# Side-chain swaps in a nanobody against a streptococcal DUF4440 protein

The target is a DUF4440 domain-containing protein from Streptococcus. The site spans strands, helices and loops, and mixes aromatic and aliphatic side chains with charged ones.

Target sequence: MTDTENIIALQAEIWDNILARNTKRLREIYPQDHLFRHVDGYYQILDEYLSTLASGTFRYYTYEPVKETVTFVDDSHAILHSRAKSDARIYGMHKVWRIDFKLGFKKVGGRWVPANEDEVGL

The binder is a 118-residue nanobody that starts as: ELQLVESGGGLVQAGGSLTVSCAASGRTLSDFWTGWSRQAPGKERELVAVIQPDGIIDYADTVKGRFTISRDNAKNTLYLQMNSLKPEDTAMYYCAAFRDEEDPLPYWGQGTQVTVSG

Co-folded model of the target and the binder:
């Protein structure tokens, strides 16, 4: 099991829990101090993110990876570039959405977890 | 960081047309998913139109064929042309930007009011 395989498996587990709206498991996966950065520079704390998912404003029905590429910044920091498709309802608009994003990951105590964007140079 | 300012709202008669604008600064709009949402009193906010960075456009069924979204990259400005307006189109209209379509907290502008009188 390579670091790349572990990161991709973690991404798959995260999306399984997004689809299931299992915010309890998502809270366990993410570091408690994890931050989601938005386009206006706002940093959203984990509890706010999970509350938005729980509310049903975003409802994801499927997740289909198209291409996933892992690039290592160093031995313990990586970037996943994920291209995927998701059948989802977002602010009332239900369609197959195309996803193209970069996600940070870090290795802590021998395990990979999500990393803040600034920890991996995003 | 990205800043969004809407304008062009107003009072219009049913069957009429109106164009609202969203001027962006700080960042290039074509780097983001962008769009328009609206919120009427007592209703949930809903997306009405979106443009992907690659130019693919989608509309809510309730406005398809009547509304046209466009982006002027030279002016860094997003537009919503609204034709055949109905009283049910009355809402505060917000410009939106997000990094991709699953961002649960997109950035919204301050909004511009559109009121359609019957």
């Amino acid at each position: 099991m390579t670091d790349t395989e572990n990161i991709i498996a973690l991404q798959a587990e995260i999306w399984d829990n997004i689809l299931a709206r299992n915010t309890k498991r998502l809270r366990e996966i993410y570091p408690q101090d994890h931050l989601f950065r938005h386009v206006d520079g706002y940093y959203q704390i984990l509890d706010e993110y999970l509350s938005t998912l729980a509310s049903g404003t975003f409802r994801y029905y499927t997740y289909e990876p198209v291409k996933e590429t892992v690039t290592f910044v160093d031995d313990s920091h990586a970037i996943l570039h994920s291209r995927a498709k998701s059948d989802a309802r977002i602010y009332g608009m239900h369609k197959v959405w195309r996803i193209d994003f970069k996600l940070g990951f870090k290795k802590v105590g021998g395990r990979w977890v999500p990393a803040n964007e600034d920890e991996v140079g995003l | 960081e990205l800043q969004l300012v809407e304008s062009g709202g107003g009072l219009v008669q049913a069957g009429g047309s109106l164009t609202v604008s969203c001027a962006a600064s700080g960042r290039t709009l074509s780097d983001f998913w962008t769009g328009w949402s609206r919120q009427a009193p007592g209703k949930e906010r809903e997306l009405v139109a979106v443009i992907q960075p690659d130019g693919i456009i989608d509309y809510a069924d309730t406005v398809k064929g009547r509304f046209t979204i466009s982006r002027d990259n030279a002016k860094n400005t997003l537009y919503l042309q609204m034709n055949s307006l109905k009283p049910e189109d009355t809402a505060m209209y917000y410009c939106a930007a997000f990094r991709d379509e699953e961002d649960p907290l997109p950035y919204w502008g301050q909004g511009t009011q559109v009121t359609v009188s019957g």

All structures and binding effects described here come from a prediction model, not from laboratory measurements. Numbering runs sequentially along each chain and follows no antibody scheme.

At the start, the nanobody meets the target with its three binding loops, CDR1, CDR2 and CDR3, and with part of its framework. Each variant is made from the running best and compared with it, and its swaps carry forward only if it does better.

1. What is the predicted consequence of R99F+L105I for target engagement? Probably weaker engagement. In CDR3, R99 forms a salt bridge with target E117, hydrogen-bonds to the backbone of target R37 and rests against V39. Phenylalanine can make neither polar link and lies against target I90 and W97 instead. Binder I105 still meets target H38 but loses the backbone hydrogen bond to it, and trades target Q44 for F58. The new nonpolar contacts may not repay the lost polar ones, though either swap could be responsible.

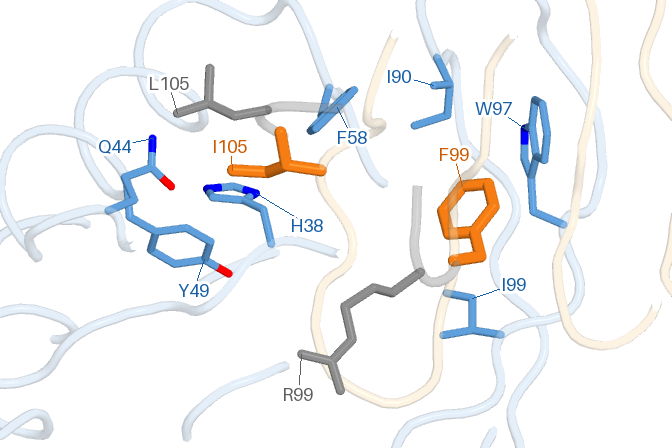
R99F+L105I, with old side chains in gray, new ones in orange, and target residues including H38, F58, I90 and W97 in blue. Dashes in these pictures mark polar contacts in a single prediction; some don't hold up in repeat predictions, and the text doesn't count them.

2. What happens to binding in the F32W+D58N variant? It is predicted to fall sharply. In the starting design, F32 of CDR1 touches target V39, and D58 of CDR2 forms a salt bridge with target K95. Tryptophan adds bulk to the first position, while asparagine removes the charge from the second. The model cannot place this variant reliably, so there are no new contacts to explain the drop.

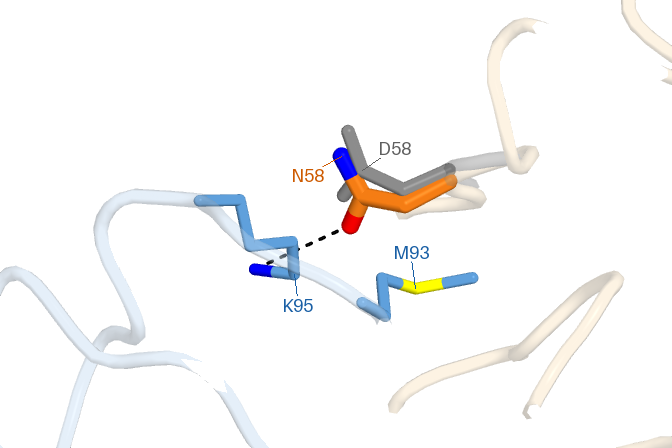
The D58N swap beside target M93 and K95.

3. Is R27K+P104G likely to harm binding? No, it is predicted to be neutral, and the starting design stays the running best. In CDR1, R27 only grazes target V39, whereas lysine hydrogen-bonds to the backbone of target D40. In CDR3, glycine gives up the proline ring's contacts with target Y49, T52 and F58 but keeps the backbone hydrogen bond to Y91. The whole binder also shifts, so gains and losses may roughly cancel.

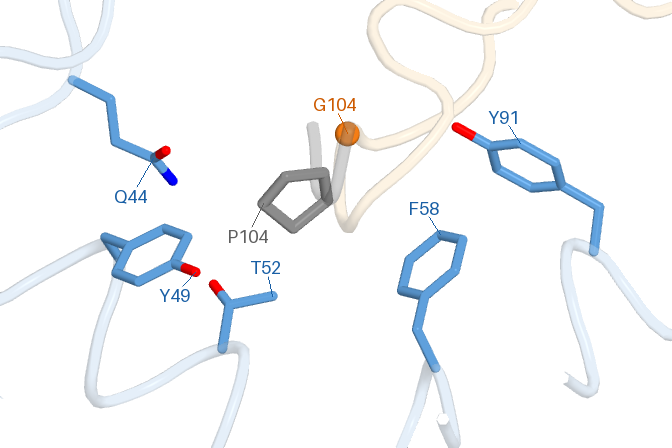
The P104G swap among target Q44, Y49, T52, F58 and Y91.

4. Does L105I+P106N weaken or strengthen the association with the target? It weakens the predicted association. These CDR3 neighbours both start out in contact, L105 with target H38 and Q44, and P106 with target Y91. Isoleucine branches closer to the backbone than leucine, and asparagine replaces a rigid ring with a polar side chain. Either could unsettle the loop, but the variant's placement is too uncertain to tell.

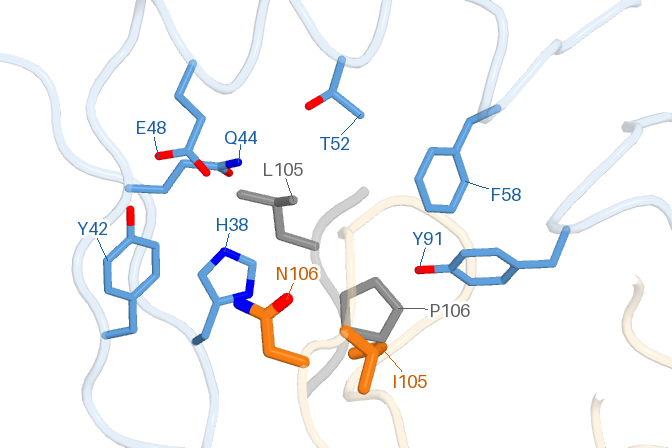
L105I+P106N with target residues including H38, Q44, F58 and Y91.

5. In the model, does E101I tighten or loosen the complex? It tightens it, and this variant becomes the running best. E101 in CDR3 hardly reaches target I99. Isoleucine nestles among target Y60, I90, W97 and I99, and its backbone hydrogen-bonds to Y60. As the only swap, it earns the credit, probably because this hydrophobic patch suits a nonpolar side chain better than a carboxylate that must shed water. The gain comes even though binder D58 loses its salt bridge to target K95 and now leans on W97.

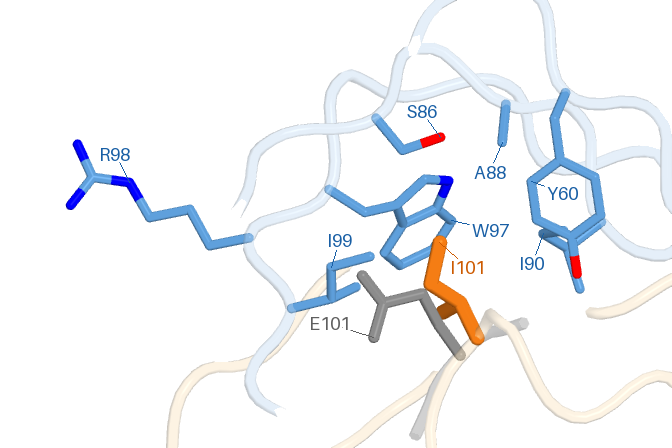
The E101I swap with target residues including Y60, I90, W97 and I99.

6. What should F98V+D100I do to target engagement? The prediction is weaker engagement. Both CDR3 residues are marginal contacts, with binder F98 brushing target V39 and binder D100 brushing the target's D100 and F101. Valine makes no lasting contact, while isoleucine reaches target I99. Elsewhere, binder L105 loses target Y42, binder P106 loses target F58, and binder D58 loses target W97. One or both of the original residues may therefore help shape the loop.

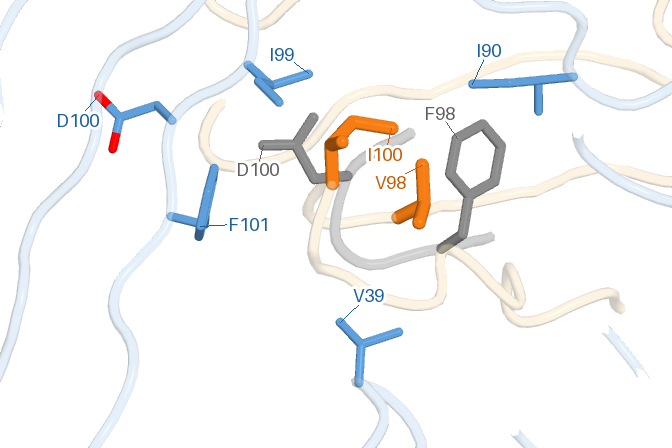
F98V+D100I near target V39, I99, D100 and F101.

7. How does binding respond to D58G+E102D? It is expected to go down a long way. Glycine removes the CDR2 side chain that lay against target W97, leaving only glancing contact with target M93 and K95. In CDR3, E102 rests on target W15, which the shorter aspartate scarcely reaches. Two loosened tryptophan contacts, or a more flexible CDR2, could explain the loss, and new contacts with target R98 do not make up for it.

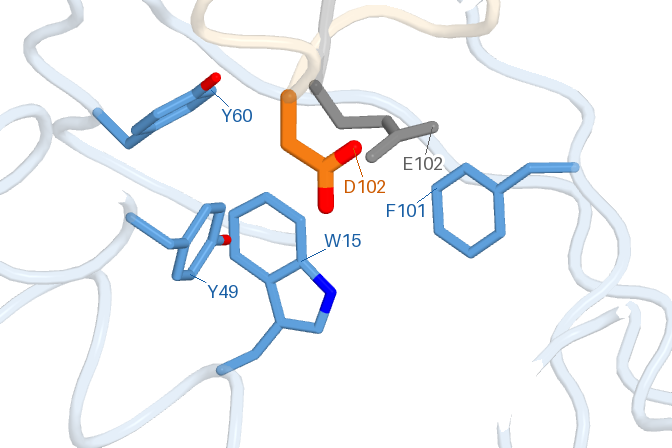
The E102D swap near target W15, Y49, Y60 and F101.

8. Is D58G+D100E likely to be harmful to binding? Yes, the model predicts it to be very harmful. Binder D58 again loses the side chain that met target W97, while binder D100, at the fringe of the interface, grows by one carbon and keeps its charge. No dependable pose emerges to show why this matters. D58G is common to this large drop and the previous one, which makes it a suspect without isolating it.

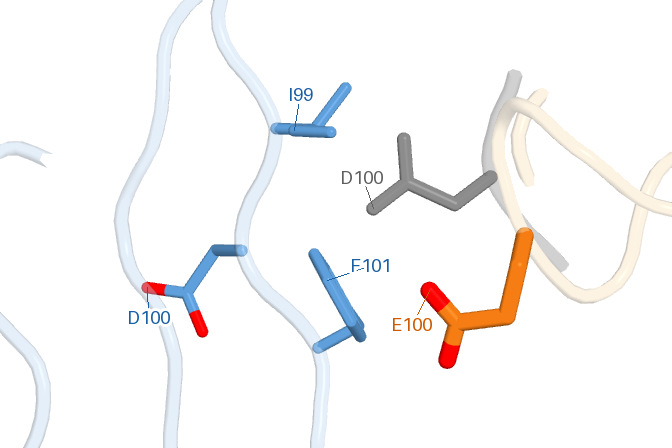
The D100E swap, laid onto the earlier design's pose, near target I99, D100 and F101.

9. Does E102I+P104S weaken or strengthen the association? It strengthens the modelled association, and both swaps join E101I in the running best. Binder I102 keeps the contact with target W15 and adds target F101, putting a nonpolar side chain against two aromatic rings. Binder S104 still meets target Y49 and T52, gives up F58, and gains a hydrogen bond to Q44. Each seems suited to its surroundings, but their contributions cannot be separated.

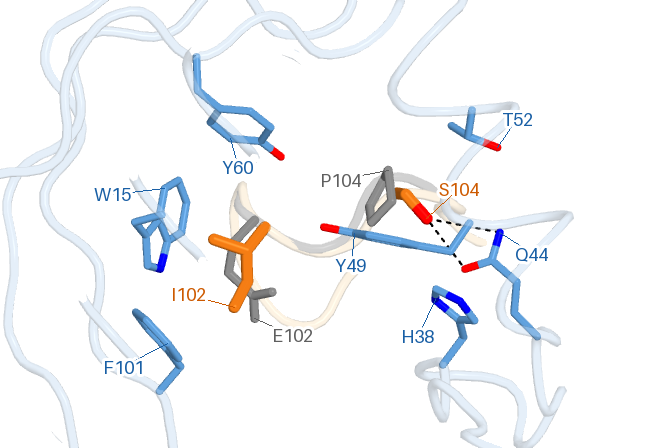
E102I+P104S with target residues including W15, Q44, Y49, T52 and F101.

10. Does W33S+I101V tighten or loosen the computed complex? It loosens it. W33 in CDR1 lies against target W97, and the much smaller serine holds no stable contact. Binder V101 keeps the backbone hydrogen bond to target Y60 and still touches I99, but loses target I90 and W97. Both swaps take nonpolar surface away from the same patch, which apparently costs more than binder Q52 recovers through new hydrogen bonds to target K95 and R98.

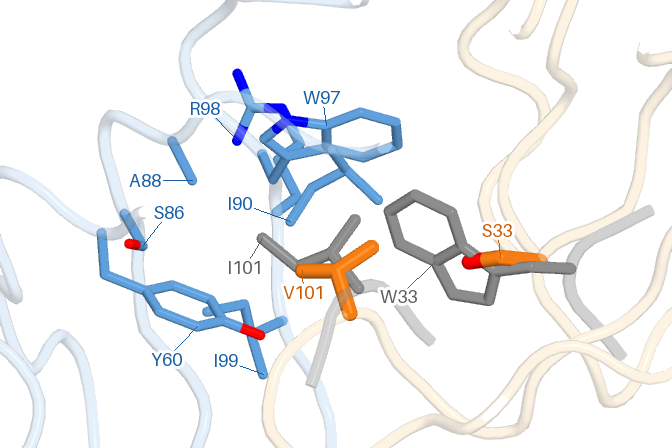
W33S+I101V with target residues including Y60, I90, W97 and I99.

11. What does the model predict for engagement with R99T+D103Y? Probably weaker engagement. Of the arginine's links to target R37, H38, V39 and E117, threonine retains only V39. Binder D103 hydrogen-bonds to target H38, while tyrosine bonds to target W15 instead and also meets the target's F36, F101 and L103. Both positions thus let go of H38, and binder I101 loses its backbone bond to target Y60. These losses may outweigh the added aromatic contact.

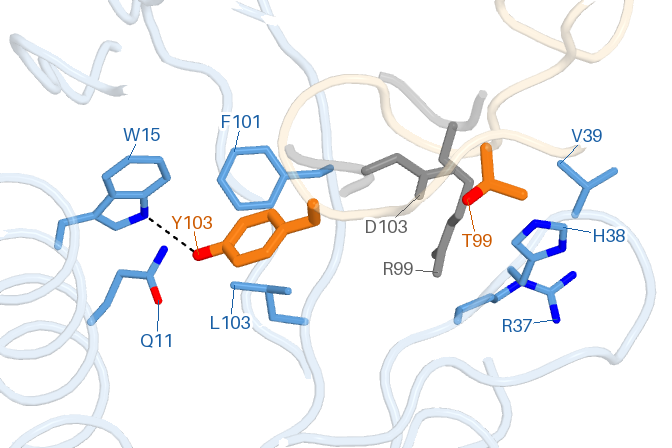
R99T+D103Y with target residues including W15, R37, H38, V39 and F101.

12. What happens to binding with F32I+P106I? Predicted binding goes up, and both swaps enter the running best. Their partners are unchanged: position 32 in CDR1 still touches target V39, and position 106 in CDR3 still touches target F58 and Y91. Elsewhere, binder V50 picks up target W97 and binder I101 packs against target Y60. Isoleucine may fit one or both nonpolar surfaces more snugly, but the contacts alone do not settle the reason.

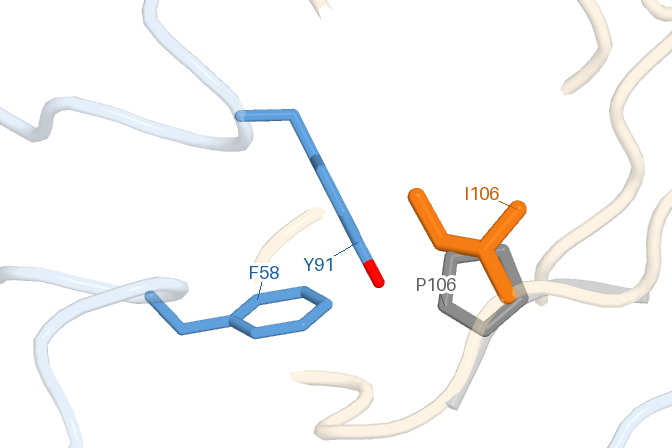
The P106I swap beside target F58 and Y91.

13. Is F98A+R99V likely to hurt binding? Yes, it is predicted to. Alanine at binder position 98 skims target V39 much as phenylalanine did. The visible change is at position 99, where valine keeps target V39 but loses the contact with H38, the hydrogen bond to the R37 backbone and the salt bridge to E117. That is a plausible cause, although removing the F98 ring could also alter the loop.

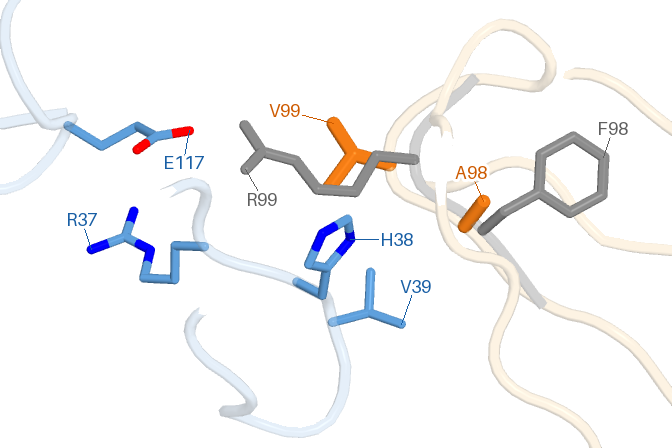
F98A+R99V near target R37, H38, V39 and E117.

14. Does R99H weaken or strengthen the association? In the prediction it does neither, so the running best keeps arginine. Histidine stays against target H38 and V39, and hydrogen-bonds to the backbone of V39 in place of R37. It loses the salt bridge to target E117, but also avoids holding a positive charge near target R37. This single swap suggests that the salt bridge is dispensable when the packing and a bond to the target backbone remain.

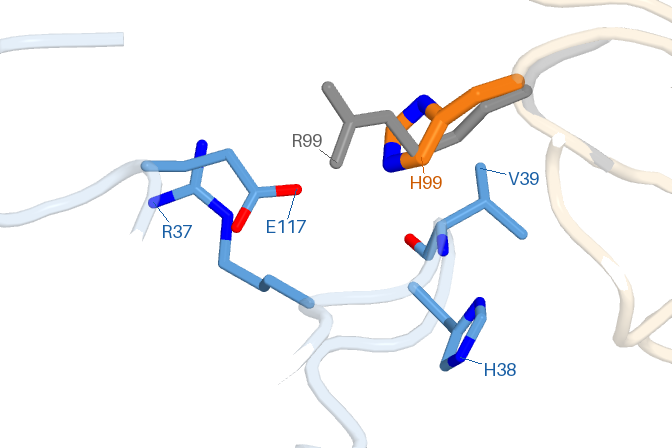
The R99H swap near target R37, H38, V39 and E117.

15. Does Y59R+L105N tighten or loosen the complex? Neither: the modelled complex is about as stable, and the swaps are not kept. Position 59 in CDR2 bonds to target K95 through its backbone, which arginine can do just as tyrosine does. In CDR3, N105 keeps target H38 but loses Y42. A new salt bridge between binder D54 and target R98 may offset that loss.

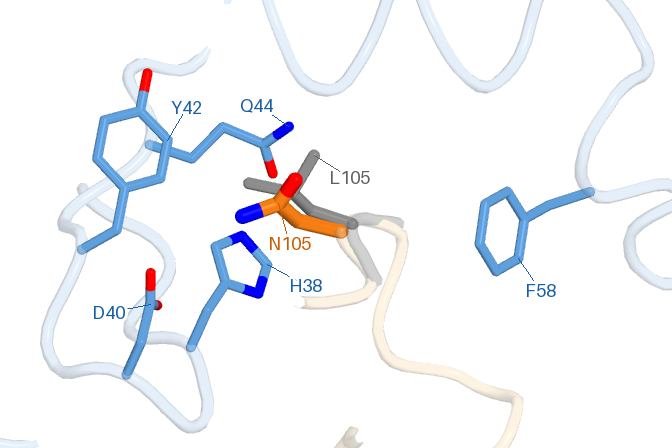
The L105N swap with target residues including H38, Y42 and Q44.

16. What consequence does I32F+R99P have for engagement? The prediction is much weaker engagement. Phenylalanine, restored at binder position 32, no longer holds target V39. Proline at position 99 touches only V39, losing the arginine's other partners, and binder L2 also comes away from target V39 and D40. Proline cannot donate a hydrogen bond and restricts the backbone, so it may distort CDR3, but the reversion could share the blame.

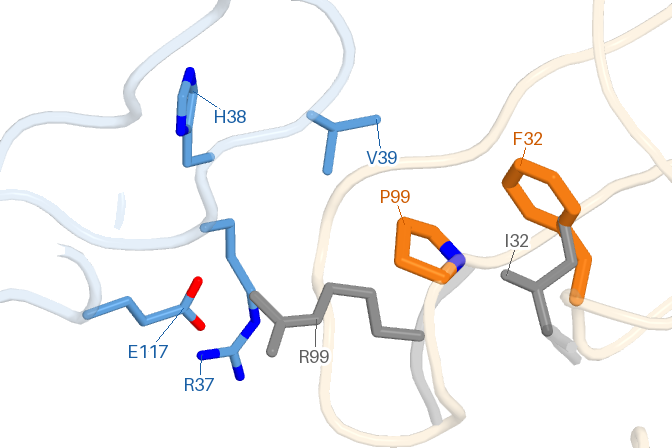
I32F+R99P near target R37, H38, V39 and E117.

17. What becomes of binding in the W33F+I101L variant? It is predicted to go down. Binder W33 rests on target W97 and I99, whereas the smaller phenylalanine only grazes W97 and R98. Binder L101 keeps all of the isoleucine's partners and adds target A88. The contacts point toward the lost tryptophan, though leucine's different shape may also matter. Elsewhere, binder D58 loses target W97 and binder R99 loses target H38.

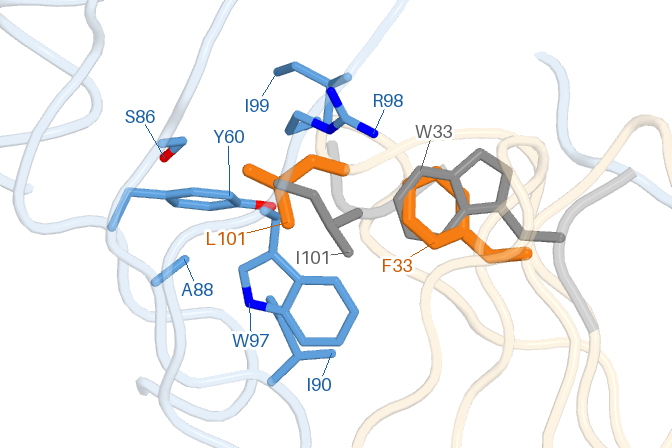
W33F+I101L with target residues including Y60, A88, I90, W97 and I99.

The overall best design carries F32I+E101I+E102I+P104S+P106I and is predicted to bind far better than the start, with a confidently modelled interface.

Its sequence is: ELQLVESGGGLVQAGGSLTVSCAASGRTLSDIWTGWSRQAPGKERELVAVIQPDGIIDYADTVKGRFTISRDNAKNTLYLQMNSLKPEDTAMYYCAAFRDIIDSLIYWGQGTQVTVSG

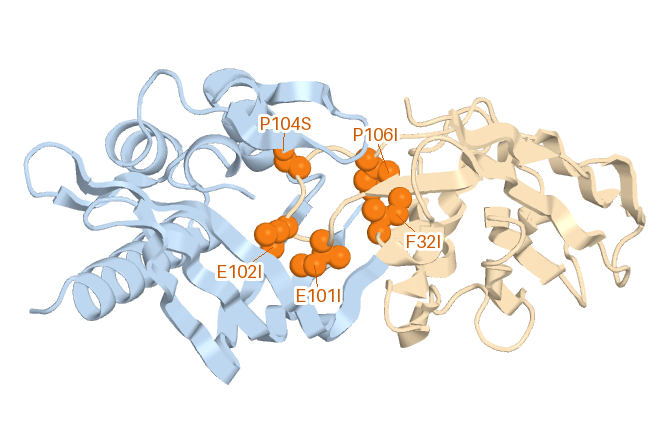
The whole final complex, with the target in pale blue, the binder in pale orange, and side chains that differ from the start as orange spheres.

So what does this target want from a binder? The predictions favor a CDR3 that brings branched nonpolar side chains to its aromatic surfaces. The clearest case is binder I101 against target Y60, I90, W97 and I99. Paired swaps also support binder I102 against target W15 and F101, binder I106 against target F58 and Y91, and CDR1's I32 against target V39. Around them, binder W33 covers target W97 and I99, while the untested framework residues L47 and W108 meet target Y91.

The favored design keeps polar contacts too. Binder position 99 accepts arginine or histidine, both of which lie against target H38 and V39 and hydrogen-bond to the nearby backbone. Binder D103 bonds to target H38, and binder S104 to target Q44.

The predictions argue against glutamate at binder position 101. They also discourage shrinking binder W33 or F98, replacing D58 or D100, putting isoleucine at 105, and putting phenylalanine, threonine, valine or proline at 99. Those warnings all rest on paired swaps, but D58 deserves particular care, because every variant that replaces it fares far worse. Nonpolar side chains appear to pay off where they meet a matching surface and leave the neighbouring hydrogen bonds intact.